Side-chain replacements in a nanobody modelled against a RidA family protein

The target was a RidA family protein from Actinomycetota, and the sequence used may represent one domain of it.

Target sequence: MTTRQTVEAAGEWGPKVGYSRAVRVGQHVHVAGTTSPGEGLEAQTRGALAIALGALAELGGTPEDVVRTRLYLTDVTQWEAAARAHGEIFGEIRPATTLLEVSKLIDADLLVELEVEAILP

The binder was a nanobody (VHH) of 120 residues.

Starting sequence: QVQLQESGGGLVQAGGSLRLSCAASGRNIRVNRMAWFRQTPGKEREFVAAIIMKVEMKLYADSVKGRLTISRGNAKNTVSLQMNVLKPDDTAVYYCAANILQGGRFNRYWGQGTQVTVSS

Predicted complex (target, then binder):
């Protein structure tokens, strides 16, 4: 029987919104949209990746298991900054990646939100 | 061929410190990520910390943030875990793990583990 494992969202918003930081069912792990404070897009992307990969690690995954990343930017013309942070980790792993612009994120100071999906061995 | 060797475990009183080390060895290996996990009897292995070697990006479980620090060691393919303000709940066998590129594929390897015991 395949069990469902979760990593709890920080703070009070998990129960109020009804979401988990990450969910694992069988070999599949989905990490919820993740943001981080930081000065500028590159720092925010690096921080968000660290948080997302930490949640993946709690469920038994590694960066090498990541098959999909999605990066949602408030200003896609700055995409190279996000790409640098992403490439530091994934340059040889090369998951399927989507990078696009959105009109707003939930907090005005946020420049990026990202999702990570993995398939474990 | 690939071997991971942990060291530095032992007995320490609560509030004390220990430093664990792990070295990966083998021919024609490239270590991408090294990590520490821990396990108490009757429970599954628990992630503690990881480091992506090329960029030294450090990842921590929420339960250990602020007390444990992972870093690259001085020797090639070596990682350490500095453990401060230890609590009895930190008692476990600590395992080193590494994701290593060899022959075009990433494989995960585990050490044999080192016992950490924190007495009250």
């Amino acid at each position: 029987m395949t069990t469902r494992q979760t990593v709890e969202a920080a703070g009070e918003w998990g129960p109020k919104v009804g979401y988990s930081r990450a969910v694992r069912v069988g070999q599949h792990v989905h990490v919820a949209g993740t943001t981080s404070p930081g000065e500028g897009l590159e720092a925010q992307t690096r921080g968000a990746l660290a948080i997302a990969l930490g949640a993946l690690a709690e469920l038994g995954g590694t960066p090498e298991d990541v098959v999909r990343t999605r990066l949602y930017l408030t200003d896609v013309t700055q995409w190279e900054a996000a790409a640098r942070a992403h490439g530091e980790i994934f340059g040889e792993i090369r998951p399927a990646t989507t990078l696009l612009e959105v009109s707003k994120l939930i907090d005005a100071d946020l420049l990026v939100e990202l999702e990570v999906e993995a398939i474990l061995p | 061929q690939v071997q991971l060797q942990e060291s530095g475990g032992g007995l320490v009183q609560a509030g004390g410190s220990l430093r664990l080390s792990c070295a990966a060895s083998g021919r024609n290996i490239r270590v991408n990520r090294m990590a520490w996990f821990r396990q108490t009897p009757g429970k599954e292995r628990e992630f503690v910390a990881a480091i992506i070697m090329k960029v030294e990006m450090k990842l921590y479980a929420d339960s250990v943030k602020g007390r444990l620090t992972i870093s690259r060691g001085n020797a090639k393919n070596t990682v350490s875990l500095q453990m401060n303000v230890l609590k009895p709940d930190d008692t476990a066998v600590y395992y080193c793990a590494a994701n290593i590129l060899q022959g075009g594929r990433f494989n995960r390897y585990w050490g044999q583990g080192t016992q950490v015991t924190v007495s009250s």

The site on the target lay mainly along the helical stretch from Arg46 to Glu58, the segment from Gly60 to Glu64, and a second helix and loop bearing Glu88, Ile89 and Glu92, with strand residues Gln5 and Arg21 also contributing. Both chains are numbered sequentially, without an antibody numbering scheme.

All structures and binding effects described here are model predictions, not experimental findings. Each mutant was made from, and compared with, the best design so far, called the current lead. The first lead was the starting design, which could not be placed on the target with confidence.

Mutant 1. The replacement p.Met57Gln exchanged a hydrophobic CDR2 side chain for a polar one of similar length. Without a reliable pose, Met57 had no assignable partners. The mutant was predicted to bind more weakly than the current lead and was set aside. Its placement was also uncertain, so no contact could explain the difference.

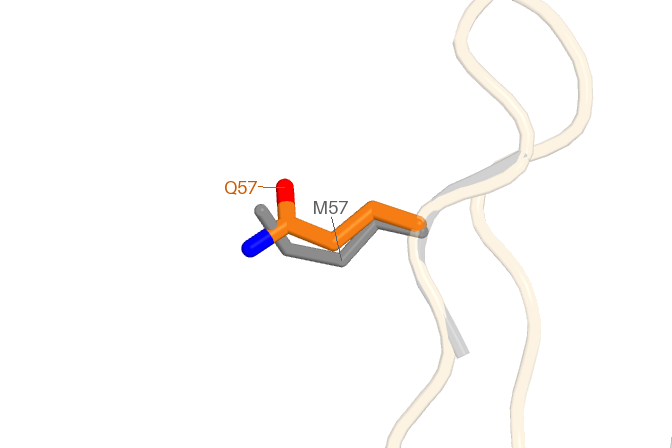
The p.Met57Gln site with the old binder laid onto the new pose, in the scheme of old side chain gray, new side chain orange and target residues blue, although no target residue is close enough to be drawn here. Throughout, dashed lines are the polar contacts of just the one model drawn; the text counts only contacts that most of the models share.

Mutant 2. The replacements p.Asn99Lys and p.Phe106Arg put positive charges into CDR3, at positions whose contacts were still undefined. Relative to the current lead, the pair was judged likely to be detrimental to binding and was not kept. Again no dependable pose emerged. Although the site was rich in glutamate, adding positive charge at these positions had apparently not been enough to settle the binder on it.

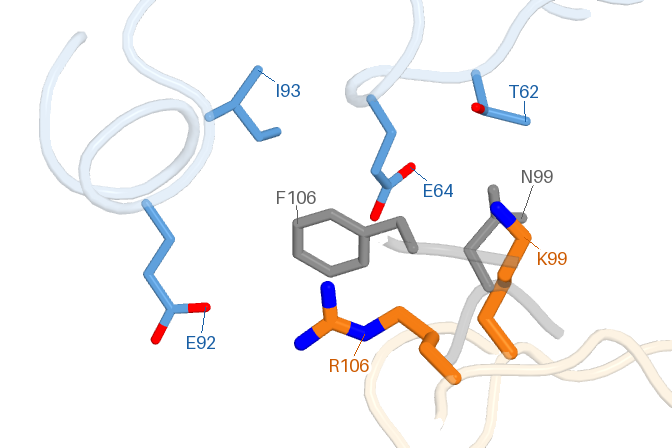
The replacements p.Asn99Lys and p.Phe106Arg, with target residues Thr62, Glu64, Glu92 and Ile93.

Mutant 3. The replacement p.Leu101Lys put a positive charge elsewhere in CDR3, where the leucine likewise had no established partner. Introduced into the current lead, it produced a predicted gain in binding, and the mutant became the new lead. The model now placed the binder on the target, with Lys101 forming a salt bridge to target Glu92. A long, flexible side chain ending in an amine suits an acidic loop, and this pairing may have helped fix the binder's orientation.

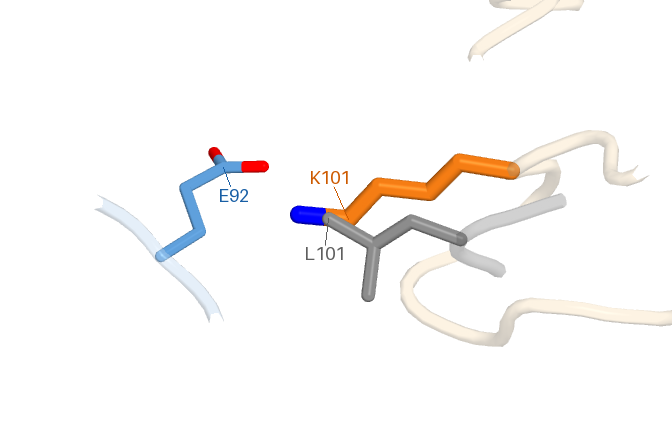
The replacement p.Leu101Lys, with target residue Glu92.

Mutant 4. The replacement p.Arg33Tyr in CDR1 was combined with p.Ile52Leu in CDR2. Arg33 had rested against target Thr62, and Ile52 against target Ile89. The mutant was expected to bind far more strongly than the current lead, and both replacements were carried forward. Tyr33 lay against target Thr62 and Pro63, while Leu52 kept the contact with Ile89 and also reached Pro63. Aromatic rings pack well against proline, and leucine branches farther from the backbone than isoleucine does. Covering the proline from both loops probably improved the nonpolar fit, although the share of each replacement could not be separated.

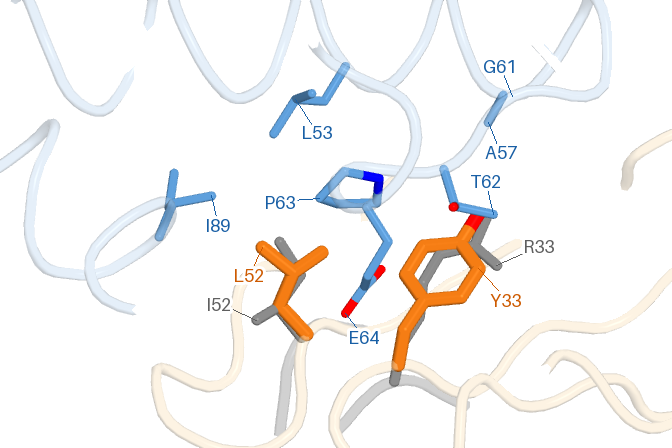
The replacements p.Arg33Tyr and p.Ile52Leu, with target residues including Thr62, Pro63 and Ile89.

Mutant 5. The replacements p.Asn32His and p.Leu52Tyr placed rings in CDR1 and CDR2. Asn32 had been hydrogen-bonded to target Glu64, and Leu52 had touched target Pro63 and Ile89. Relative to the current lead, the pair was predicted to be strongly detrimental and was discarded. His32 retained the hydrogen bond and added contact with target Ile93, while Tyr52 retained the leucine's partners and added target Leu53. The contacts alone therefore did not explain the loss. One or both of the larger side chains may have fitted with strain.

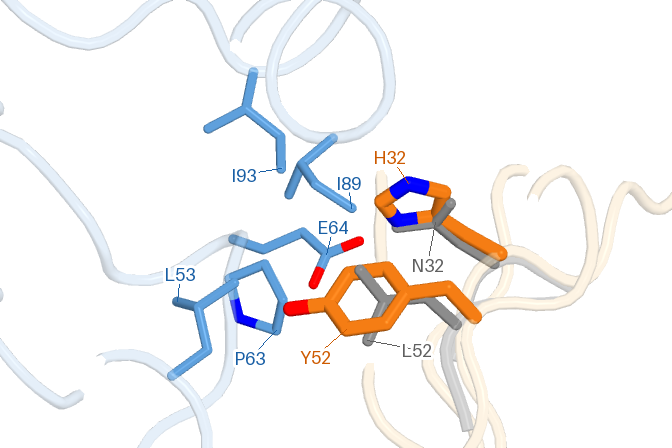
The replacements p.Asn32His and p.Leu52Tyr, with target residues Leu53, Pro63, Glu64, Ile89 and Ile93.

Mutant 6. The replacement p.Arg30Tyr changed a CDR1 arginine that formed a salt bridge with target Glu92. Introduced into the current lead, it produced a large loss in predicted binding and was not retained. The binder could no longer be positioned reliably. Tyrosine cannot supply a countercharge to a carboxylate, so the loss of the ion pair was the likely cause.

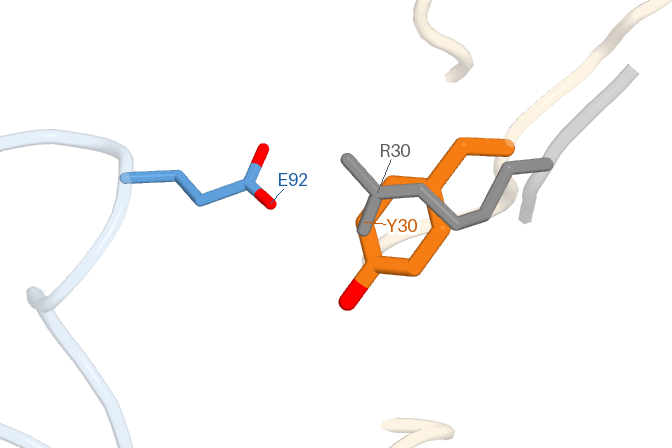
The replacement p.Arg30Tyr, with target residue Glu92.

Mutant 7. The replacements p.Leu52Gln and p.Arg108Gln introduced amides into CDR2 and CDR3. Leu52 had sat against target Pro63 and Ile89, whereas Arg108 only grazed target Gly60, Gly61 and Thr62. The mutant was expected to bind far more weakly than the current lead and was dropped. It gave no trustworthy pose. A polar amide would be a poor match for proline and isoleucine, but this mutant could not show which replacement was responsible.

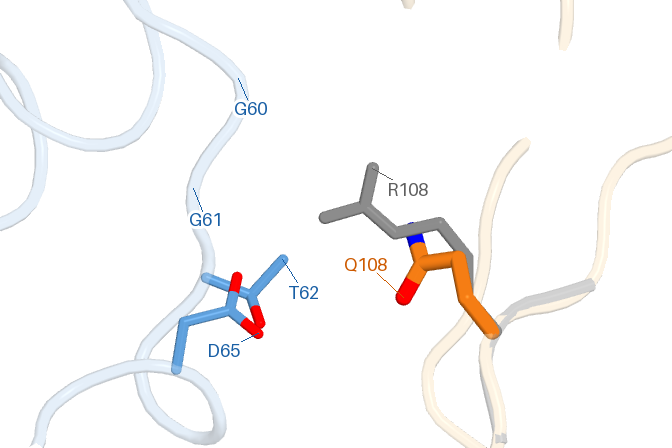
The replacement p.Arg108Gln, with the mutant laid onto the earlier design's pose beside target residues Gly60, Gly61, Thr62 and Asp65.

Mutant 8. The replacement p.Arg108Gln was next made alone, altering the arginine that brushed target Gly60 to Thr62. Relative to the current lead, it was predicted to be strongly detrimental, and the arginine was kept. The pose again became uncertain, which such slight contacts did not explain. Arg108 may have offered longer-range attraction to the acidic surface or supported the shape of CDR3. Since this replacement sufficed for a large loss, mutant 7 established little about glutamine at position 52.

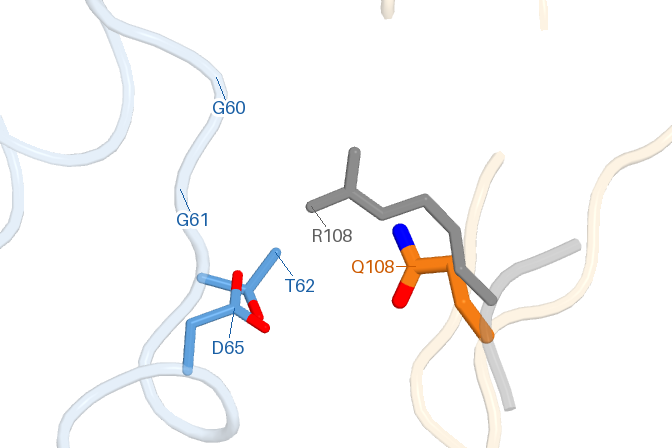
The replacement p.Arg108Gln, with target residues Gly60, Gly61, Thr62 and Asp65.

Mutant 9. The replacements p.Arg30Tyr and p.Tyr33Thr were combined in CDR1. Arg30 had paired with target Glu92, and Tyr33 had covered target Thr62 and Pro63. Introduced into the current lead, they produced a predicted loss in binding and were not adopted. This time a pose survived, with Tyr30 lying against target Glu92 and Thr33 hydrogen-bonded to target Glu64. The binder's Asn32 and Phe106 also gained packing contacts with target Glu64 and Glu92, respectively. These adjustments may explain why the loss was milder than with p.Arg30Tyr alone, but they apparently did not make up for the salt bridge and the ring at position 33.

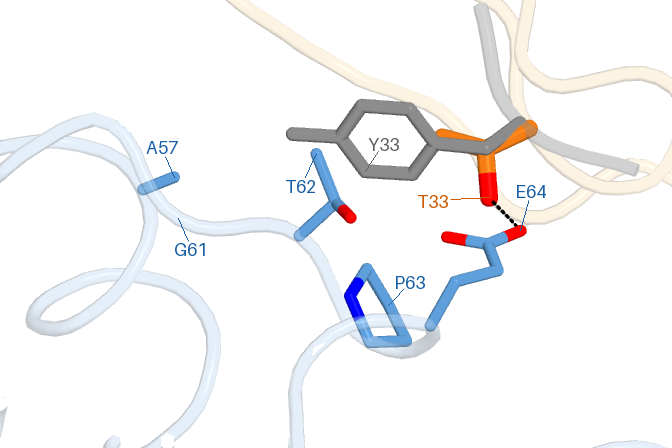
The replacement p.Tyr33Thr, with target residues including Thr62, Pro63 and Glu64.

Mutant 10. The replacements p.Leu52Trp and p.Leu59Pro altered two CDR2 leucines. Leu52 had contacted target Pro63 and Ile89, and Leu59 had lain along the target helix at Ala50, Leu53 and Gly54. The mutant was expected to bind far more weakly than the current lead and was abandoned. No convincing placement was found. Tryptophan may have been too bulky, and proline, which lacks a backbone NH, may have distorted the binder's strand. Either could have accounted for the result.

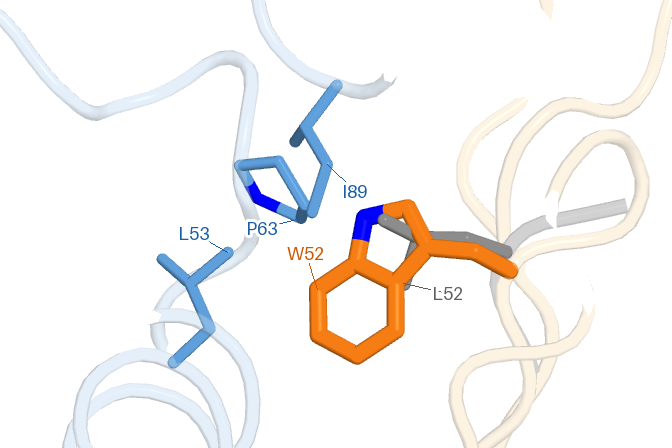
The replacement p.Leu52Trp, with target residues Leu53, Pro63 and Ile89.

Mutant 11. The replacement p.Val55Asp in CDR2 was paired with p.Asn99Gln in CDR3. Val55 had packed against target Glu88, while Asn99 had touched target Thr62 and formed hydrogen bonds to it and to Glu64. Relative to the current lead, the pair was predicted to be strongly detrimental and was not carried forward. The model lost confidence in the pose. Aspartate beside a glutamate could cause repulsion, and the extra methylene of glutamine could push the amide out of hydrogen-bonding position, but neither effect was isolated.

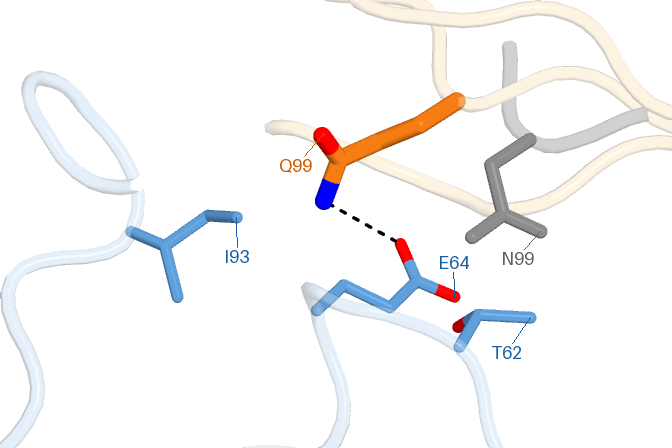
The replacement p.Asn99Gln, with target residues Thr62, Glu64 and Ile93.

Mutant 12. The replacement p.Tyr33Trp enlarged the CDR1 ring that rested on target Thr62 and Pro63. Introduced into the current lead, it produced a large predicted loss in binding, so tyrosine remained. Trp33 still touched Thr62 but no longer met Pro63. Arginine and threonine at this position had also lacked the proline contact, which suggested that the shape of tyrosine mattered more than size or aromatic character alone.

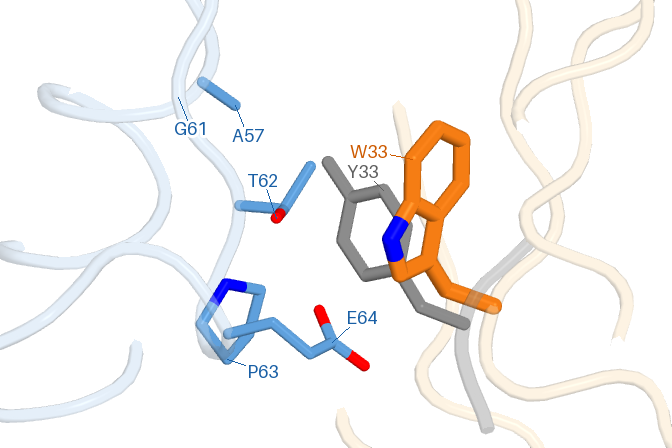
The replacement p.Tyr33Trp, with target residues including Thr62, Pro63 and Glu64.

Mutant 13. The replacements p.Gly103Asp and p.Phe106Asn made CDR3 more polar. Gly103 had made no persistent contact with the target, and Phe106 had leaned on target Glu64. The mutant was expected to bind more strongly than the current lead and took its place, with both replacements retained. Asp103 also stayed clear of the target, and Asn106 packed against the same glutamate, so the contacts offered no clear explanation. A small amide may have been a better neighbour for a carboxylate than a phenyl ring, or replacing glycine may have steadied the loop.

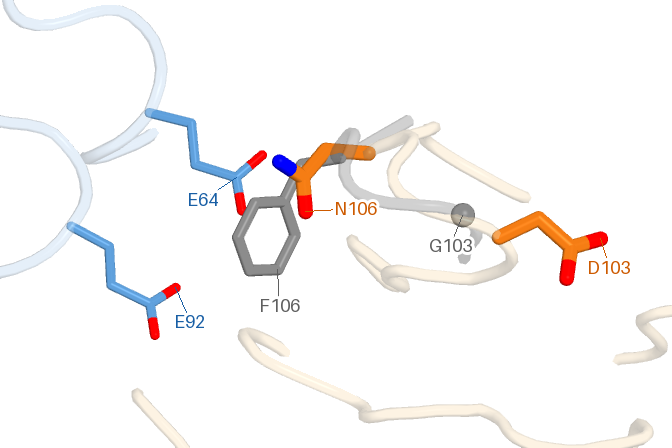
The replacements p.Gly103Asp and p.Phe106Asn, with target residues Glu64 and Glu92.

Mutant 14. The replacement p.Leu59Tyr put a ring where the CDR2 leucine met target Ala50, Leu53 and Gly54. Relative to the current lead, it was judged likely to be detrimental to binding and was declined. Tyr59 kept Leu53 and Gly54 but traded Ala50 for Ala57, and the binder's framework residue Ala61 lost contact with target Glu58. Alanine and glycine make a shallow helical face that allows close approach, and the larger side chain probably held the neighbouring framework away from it.

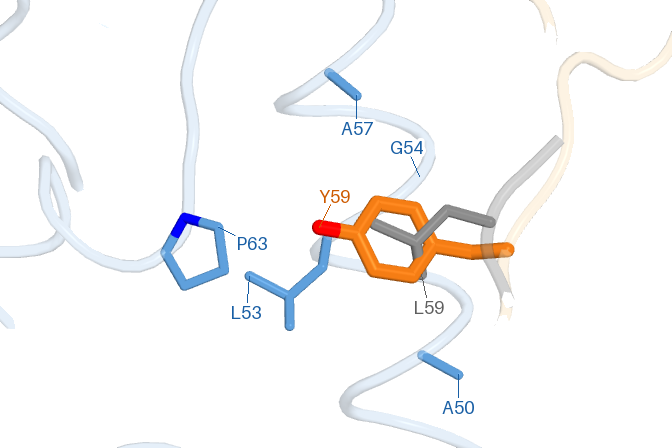
The replacement p.Leu59Tyr, with target residues including Ala50, Leu53, Gly54 and Ala57.

Mutant 15. The replacement p.Asn28Thr in CDR1 was combined with p.Arg105Glu in CDR3. Neither original residue had a lasting contact with the target. Introduced into the current lead, the pair produced essentially no net change in predicted binding, and the lead stood. Thr28 and Glu105 also remained out of steady contact, which probably explained why even a charge reversal was tolerated.

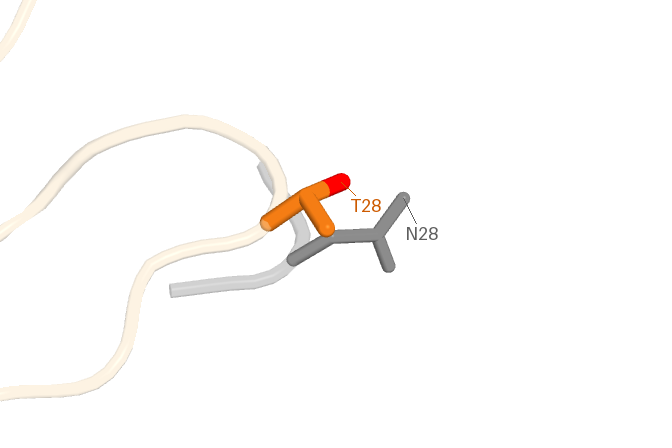
The p.Asn28Thr site, where no target residue is close enough to be drawn.

The best design overall was mutant 13, which carried p.Arg33Tyr, p.Ile52Leu, p.Leu101Lys, p.Gly103Asp and p.Phe106Asn. It had a confidently modelled interface and was predicted to bind far better than the starting design.

Final sequence: QVQLQESGGGLVQAGGSLRLSCAASGRNIRVNYMAWFRQTPGKEREFVAAILMKVEMKLYADSVKGRLTISRGNAKNTVSLQMNVLKPDDTAVYYCAANIKQDGRNNRYWGQGTQVTVSS

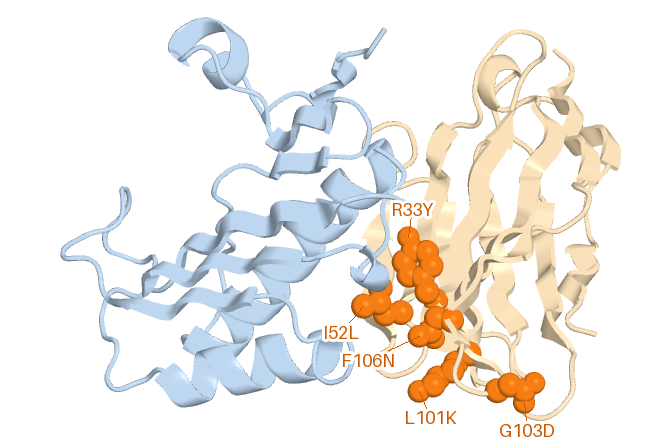
The whole final complex, with the target in pale blue, the binder in pale orange and the side chains that differ from the start as orange spheres.

Taken together, the predictions favored a close nonpolar fit bordered by polar partners. The binder's Tyr33 covered target Thr62 and Pro63, and its Leu52 spanned target Pro63 and Ile89. Along the target helix, binder Leu59 met Ala50, Leu53 and Gly54, while binder Met57 lay against Arg46 and Ala50 and also reached Ile89. Binder Val55 packed on target Glu88. The framework took part too, with Phe47 on target Ala57 and Glu58, Ala61 on target Glu58, and Asp62 in a salt bridge with target Arg21, though close to the like charge of Glu58.

On the polar side, the models favored arginine at binder position 30 to pair with target Glu92. Lys101 had helped when introduced, but its salt bridge was not among the final contacts. Short amides suited target Glu64, which accepted hydrogen bonds from binder Asn32 and Asn99 and lay against Asn106, with Asn99 also bonding to target Thr62.

The predictions argued against removing Arg30 or Arg108, making position 57 polar, or placing tryptophan at 33 or tyrosine at 59. Larger rings at 32 and 52, proline at 59, aspartate at 55 and longer side chains at 99 were also suspect, although they were tested only in combination. What the models favored for this target was positive charge at particular positions, compact amides beside its Glu64, and hydrophobic side chains just large enough to cover its helix and proline.